# Editing a minibinder against a SiaC family protein

The target is a SiaC family regulatory phosphoprotein domain-containing protein from Bacteroidota.

Target sequence: MESLLIQNTEDTPQIDFDLGTGIFSISGRSLPENAIEFYMPILEWIEKVLSETSDKTFVFEIKLEYFNTASSKQLAKMLLMIEKYNDLHNITIRWCYEKEDNDMLVSGNQYSKFLKLKFEFLEY

Starting binder sequence: EERREAFVRYLREQGGNPEEILRELFRAIAFNEEFTFLAERFFPFDVSDDGFNETFQFLIDVYRELQQ

All structures and outcomes here are computed predictions, not experimental measurements.

## Candidate 1: R to I at position 27, A to R at position 30

Q: How do these edits in the binder's second helix compare with the starting design?

A: The modelled interface deteriorates sharply, and no reliable pose emerges. R27 originally rests against target L80, while A30 just grazes target K73, A76, K77 and L80. Arginine may crowd that space and repel the lysines, though either edit could be responsible. The starting design remains the incumbent.

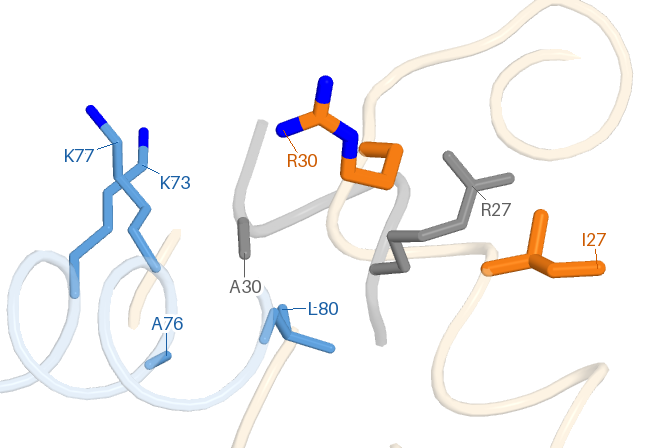
R to I at position 27 and A to R at position 30, overlaid on the earlier pose near target K73, A76, K77 and L80 (old side chains gray, new orange, target blue). The close-ups each come from a single predicted structure, whose polar contacts are dashed; some don't hold up in repeat predictions, and the text doesn't count them.

## Candidate 2: N to K at position 17, D to E at position 50

Q: What follows from editing a binder loop and helix 4?

A: Predicted binding is improved. Position 17 makes no lasting target contact, but the longer E50 now brushes target T69. Binder D49 settles against target T69 and A70, and binder V47 gains a backbone hydrogen bond to target K73. The binder gives up E20's salt bridge to target K116 and one hydrogen bond from N53 to target T69. Both edits carry forward in the new incumbent.

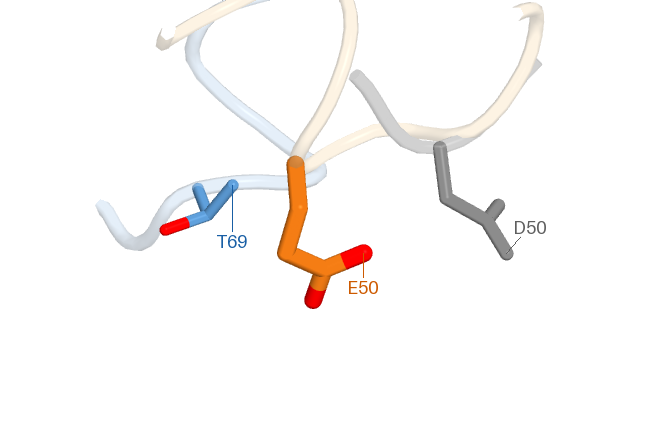
D to E at position 50 near target T69, with the old binder overlaid on the new pose.

## Candidate 3: G to D at position 16, N to P at position 53

Q: How does helix 4 take a proline, alongside a loop edit?

A: The result is a predicted loss. Position 16 stays clear of the target. N53 hydrogen-bonds to target S72 and the backbone of T69, whereas proline only leans on T69. Binder V47 and D49 lose their recent gains, and D49 forms a salt bridge with target K73. Proline lacks a backbone NH and may distort the helix. The incumbent stays.

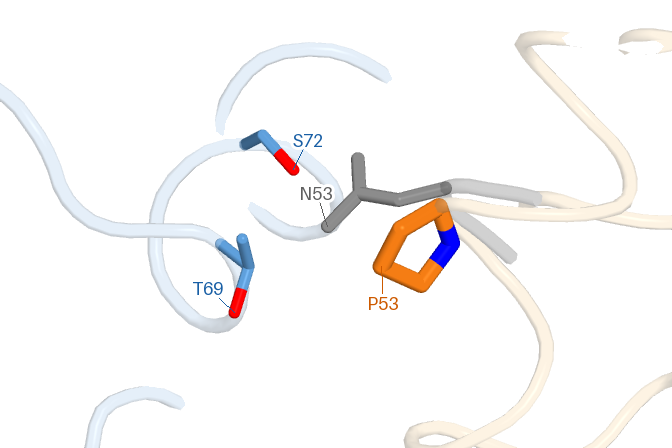
N to P at position 53, with target T69 and S72.

## Candidate 4: N to P at position 53, I to V at position 60

Q: What if that proline comes with a smaller side chain further along the helix?

A: Predicted binding is greatly reduced. P53 again forfeits the hydrogen bonds, while V60 keeps isoleucine's contacts with target Q110 and F114. In helix 2, binder L22 leaves target F114, and binder F26 leaves target Y111 and L115, suggesting a disturbance across the interface. Neither edit is kept.

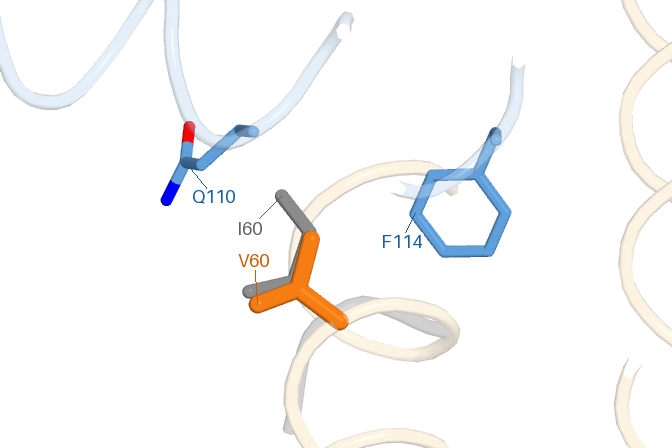
I to V at position 60, with target Q110 and F114.

## Candidate 5: A to L at position 30, F to Y at position 52

Q: What do larger side chains do at these interface positions?

A: They bring a large predicted loss, with no trustworthy pose. The incumbent's A30 and F52 both lie by target K73 and A76. Leucine adds bulk and tyrosine adds a hydroxyl, and either might not fit there. The incumbent holds.

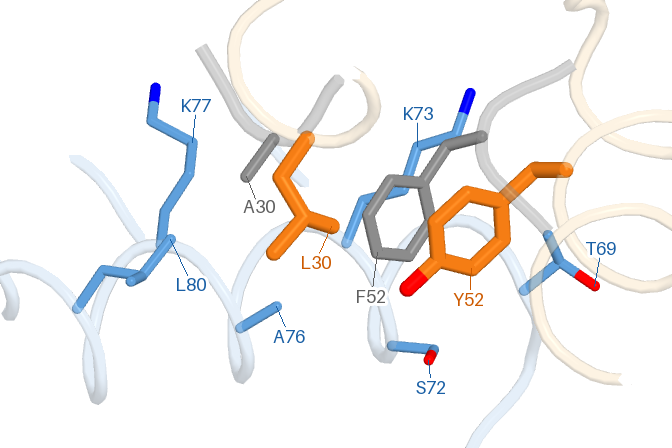
A to L at position 30 and F to Y at position 52, near target K73, A76, K77 and L80.

## Candidate 6: T to S at position 36, I to V at position 60

Q: Does trimming a methyl group from each of two side chains matter?

A: Predicted binding is essentially unchanged. Loop position 36 has no stable target contact, and V60 still meets target Q110 and F114. Valine appears adequate here, pointing to proline as the main problem in candidate 4. The incumbent is retained.

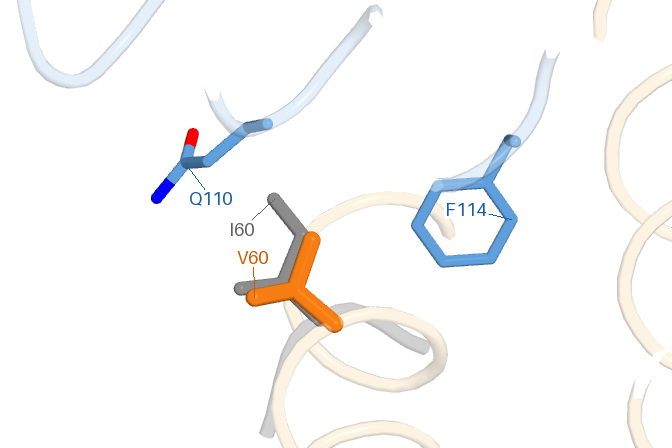
I to V at position 60, beside target Q110 and F114.

## Candidate 7: F to I at position 43, N to A at position 53

Q: What happens with alanine in helix 4 and isoleucine in a loop?

A: The modelled interface improves. Loop position 43 engages the target in neither form. A53 gives up asparagine's hydrogen bonds to target T69 and S72 and only skims T69, so those bonds appear dispensable. Alanine's preference for helices may contribute, but neither the contacts nor this pairing reveals which edit matters. This becomes the incumbent, with both edits.

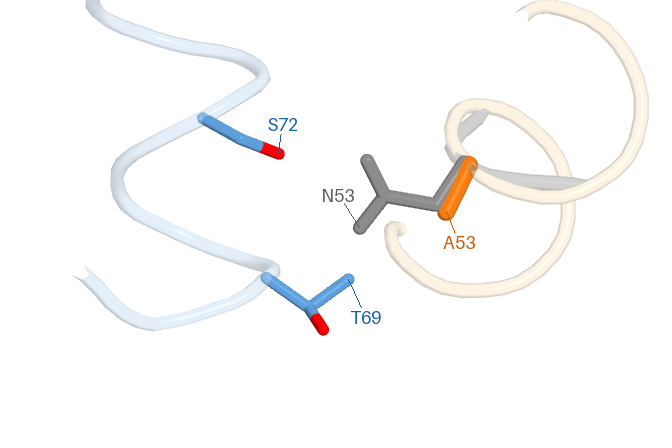
N to A at position 53, with target T69 and S72.

## Candidate 8: A to P at position 53, R to D at position 64

Q: How does helix 4 fare with a proline and an acidic residue?

A: The pair is expected to hurt considerably. D64 makes a salt bridge to target K113 that arginine could not, and P53 presses closer to target T69. However, binder F26 loses target Y111, and binder D49 trades target T69 and A70 for a salt bridge with K73. Proline may outweigh any benefit from D64. Both edits are dropped.

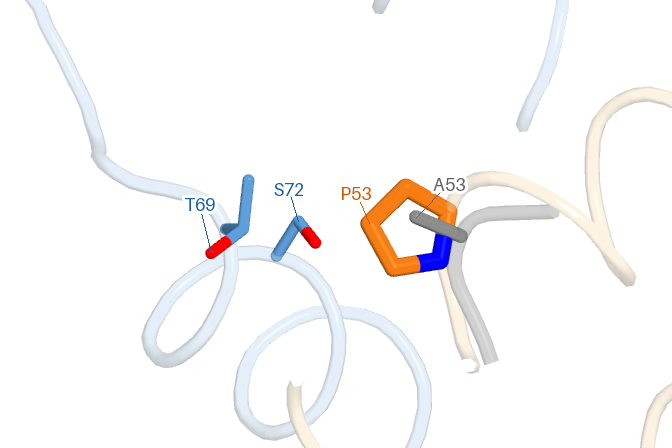
A to P at position 53, with target T69 and S72.

## Candidate 9: E to R at position 2, R to Q at position 41

Q: Do charge changes in binder helices 1 and 3 matter?

A: Predicted binding stays about level. Neither position holds a target contact before or after, which probably explains the tolerance. The incumbent stands.

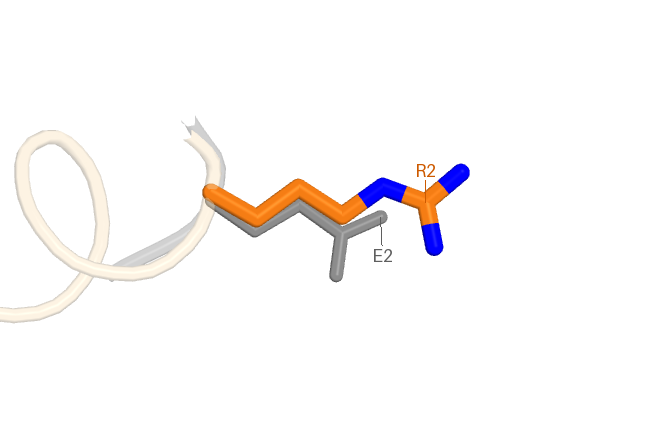
E to R at position 2, with no target residue close enough to draw.

## Candidate 10: F to V at position 35, E to D at position 50

Q: What comes of restoring aspartate while shrinking a loop residue?

A: The modelled interface deteriorates. Position 35 has no regular target contact, and the shorter D50 no longer reaches target T69. Binder V47 loses its hydrogen bond to target K73, and binder D49 swaps target T69 and A70 for the K73 salt bridge. This reverses candidate 2's contact gains, suggesting that E50 supports them, though V35 could also matter. The incumbent keeps its place.

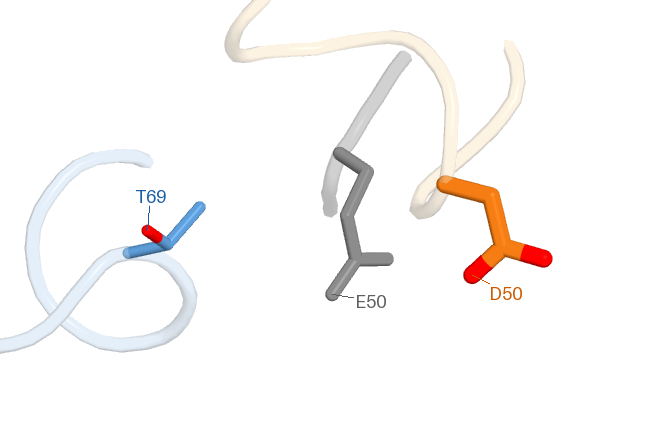
E to D at position 50, with target T69.

## Candidate 11: A to R at position 6, A to P at position 53

Q: What if the proline is paired with an edit in helix 1?

A: A large predicted loss follows. Position 6 remains off the interface. P53 sits more firmly on target T69 than alanine does, but binder D49 again abandons target T69 and A70 for K73. The recurring shift suggests that proline misplaces this end of helix 4. Neither edit carries forward.

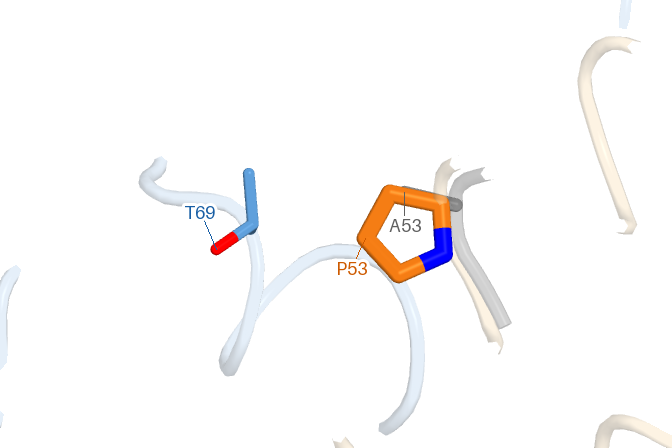
A to P at position 53, with target T69.

## Candidate 12: A to P at position 53, I to V at position 60

Q: How does this pair of helix 4 edits compare with the alanine-bearing incumbent?

A: Predicted binding is much reduced. V60 preserves the contacts with target Q110 and F114. P53 leans on target T69, binder F52 picks up target S72, and binder D49 repeats its shift to target K73. Since valine is tolerated in candidate 6, proline is the likely cause. The incumbent remains.

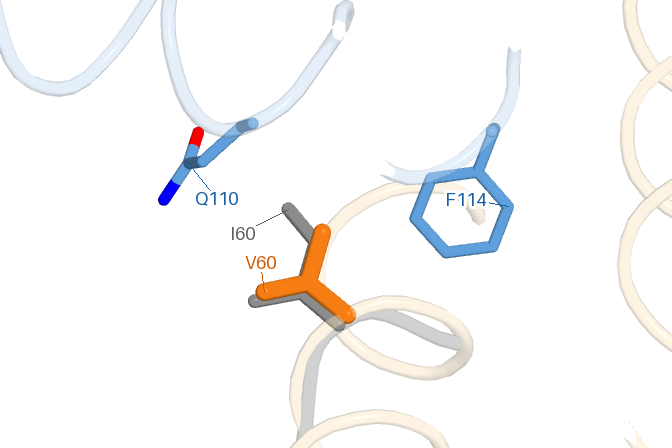
I to V at position 60, next to target Q110 and F114.

## Candidate 13: F to H at position 26, D to Y at position 49

Q: What happens when helix 2 gains a polar ring and helix 4 an aromatic one?

A: The modelled interface deteriorates severely, leaving no dependable pose. F26 normally nestles among target A76, L80, Y111, F114 and L115, a largely hydrophobic patch that should suit histidine poorly. Tyrosine may also be too bulky where D49 meets target T69 and A70. Both edits are discarded.

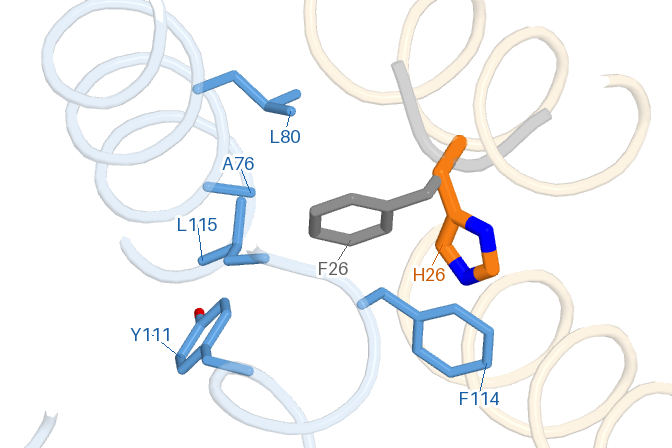
F to H at position 26, with target A76, L80, Y111, F114 and L115.

## Candidate 14: A to V at position 30, I to V at position 60

Q: What does a valine in each contacting helix do?

A: Together they are expected to hurt substantially. V60 keeps its contacts, and V30 presses on target A76, K77 and L80, which alanine only grazes. Yet binder F26 loses target Y111, binder R27 loses target L80, and binder V47 loses its bond to target K73. Given candidate 6, V30 is the likelier cause, perhaps wedging helix 2 away. The incumbent stays.

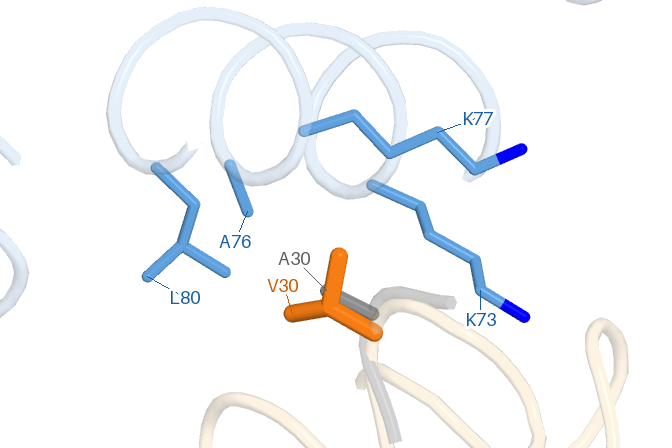
A to V at position 30, with target K73, A76, K77 and L80.

## Candidate 15: R to M at position 23, I to R at position 60

Q: What is the effect of moving an arginine from helix 2 to helix 4?

A: The predicted loss is large, and the pose becomes uncertain. R23 lies against target F114 and K116, so methionine would remove a nearby like charge. But arginine at position 60 puts a charge where isoleucine covers target Q110 and F114, plausibly a greater cost. The effects cannot be separated, and neither edit is kept.

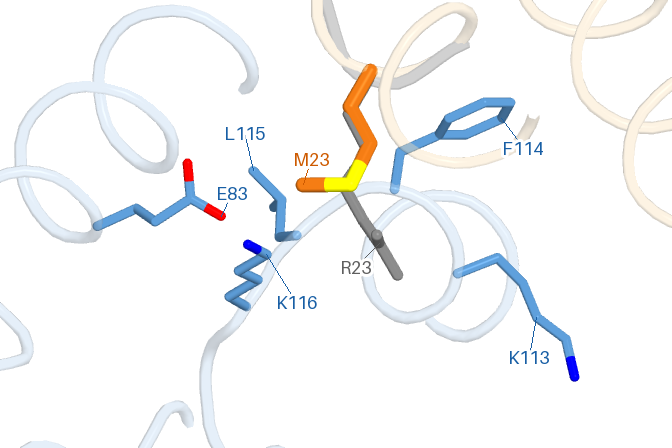
R to M at position 23, with target E83, K113, F114, L115 and K116.

## Candidate 16: D to E at position 49, F to L at position 52

Q: How do two chemically conservative edits in helix 4 fare?

A: Predicted binding is sharply reduced, with no convincing pose. D49 fits against target T69 and A70, and F52 against target K73 and A76. Glutamate keeps the charge and leucine the hydrophobicity, so shape may matter at one or both positions. The incumbent holds.

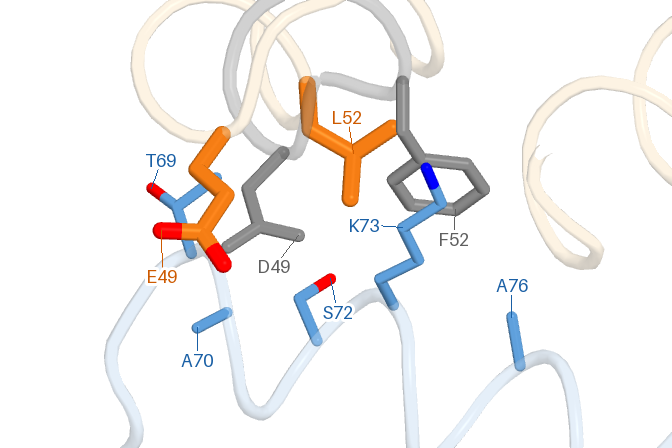
D to E at position 49 and F to L at position 52, with target T69, A70, S72, K73 and A76.

## Candidate 17: F to L at position 31, V to R at position 47

Q: What changes with leucine in helix 2 and arginine in a contacting loop?

A: Predicted binding is about the same. L31 covers target K77 and L80 as phenylalanine does, so the ring seems unnecessary. R47 retains the hydrogen bond to target K73, which uses the binder's backbone and needs no particular side chain. The incumbent is not replaced.

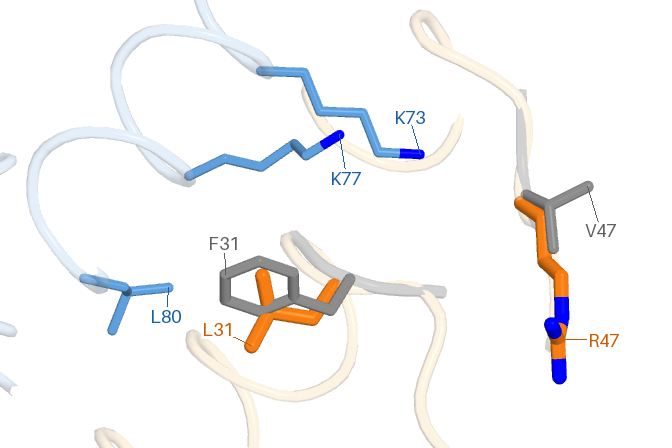
F to L at position 31 and V to R at position 47, with target K73, K77 and L80.

## Candidate 18: R to Q at position 23, F to Y at position 26

Q: What follows from removing a charge and adding a hydroxyl in helix 2?

A: The modelled interface deteriorates greatly, and no pose is well supported. Tyrosine may bury its hydroxyl in F26's hydrophobic patch around target L80, Y111 and L115. Glutamine may also lose R23's packing against target F114 and K116. Neither edit is adopted.

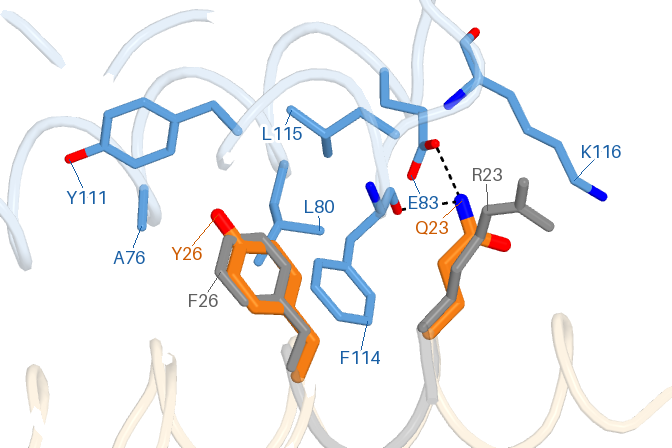
R to Q at position 23 and F to Y at position 26, near target L80, Y111, F114, L115 and K116.

## The overall best design

Candidate 7 is the best, with a confidently modelled interface and a large predicted gain over the start. It carries N to K at position 17, F to I at position 43, D to E at position 50 and N to A at position 53.

Final binder sequence: EERREAFVRYLREQGGKPEEILRELFRAIAFNEEFTFLAERFIPFDVSDEGFAETFQFLIDVYRELQQ

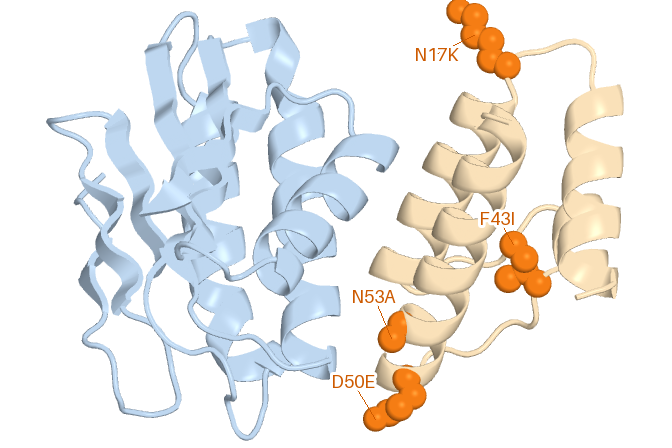
The final complex, with the target pale blue, the binder pale orange and side chains that differ from the start as orange spheres.

## What this target wants from a binder

The predictions favor hydrophobic packing from binder helices 2 and 4. F26 fills the patch formed by target A76, L80, Y111, F114 and L115, while binder L22, R23, F56, L59 and I60 surround target F114. Binder R27 and F31 cover target L80, and binder Y63 meets target K113. Leucine appears acceptable at position 31, and valine at 60.

Around target T69, A70 and K73, the predictions favor binder D49, E50, F52 and A53, with hydrogen bonds to K73 from binder N32 and the backbone at position 47.

They disfavor proline at binder position 53 and anything tried that is larger than alanine at 30. More tentatively, since these edits come in pairs, they disfavor polar rings at 26, arginine at 60, and replacing R23, D49 or F52. An extra salt bridge or closer contact does not by itself signal a predicted gain.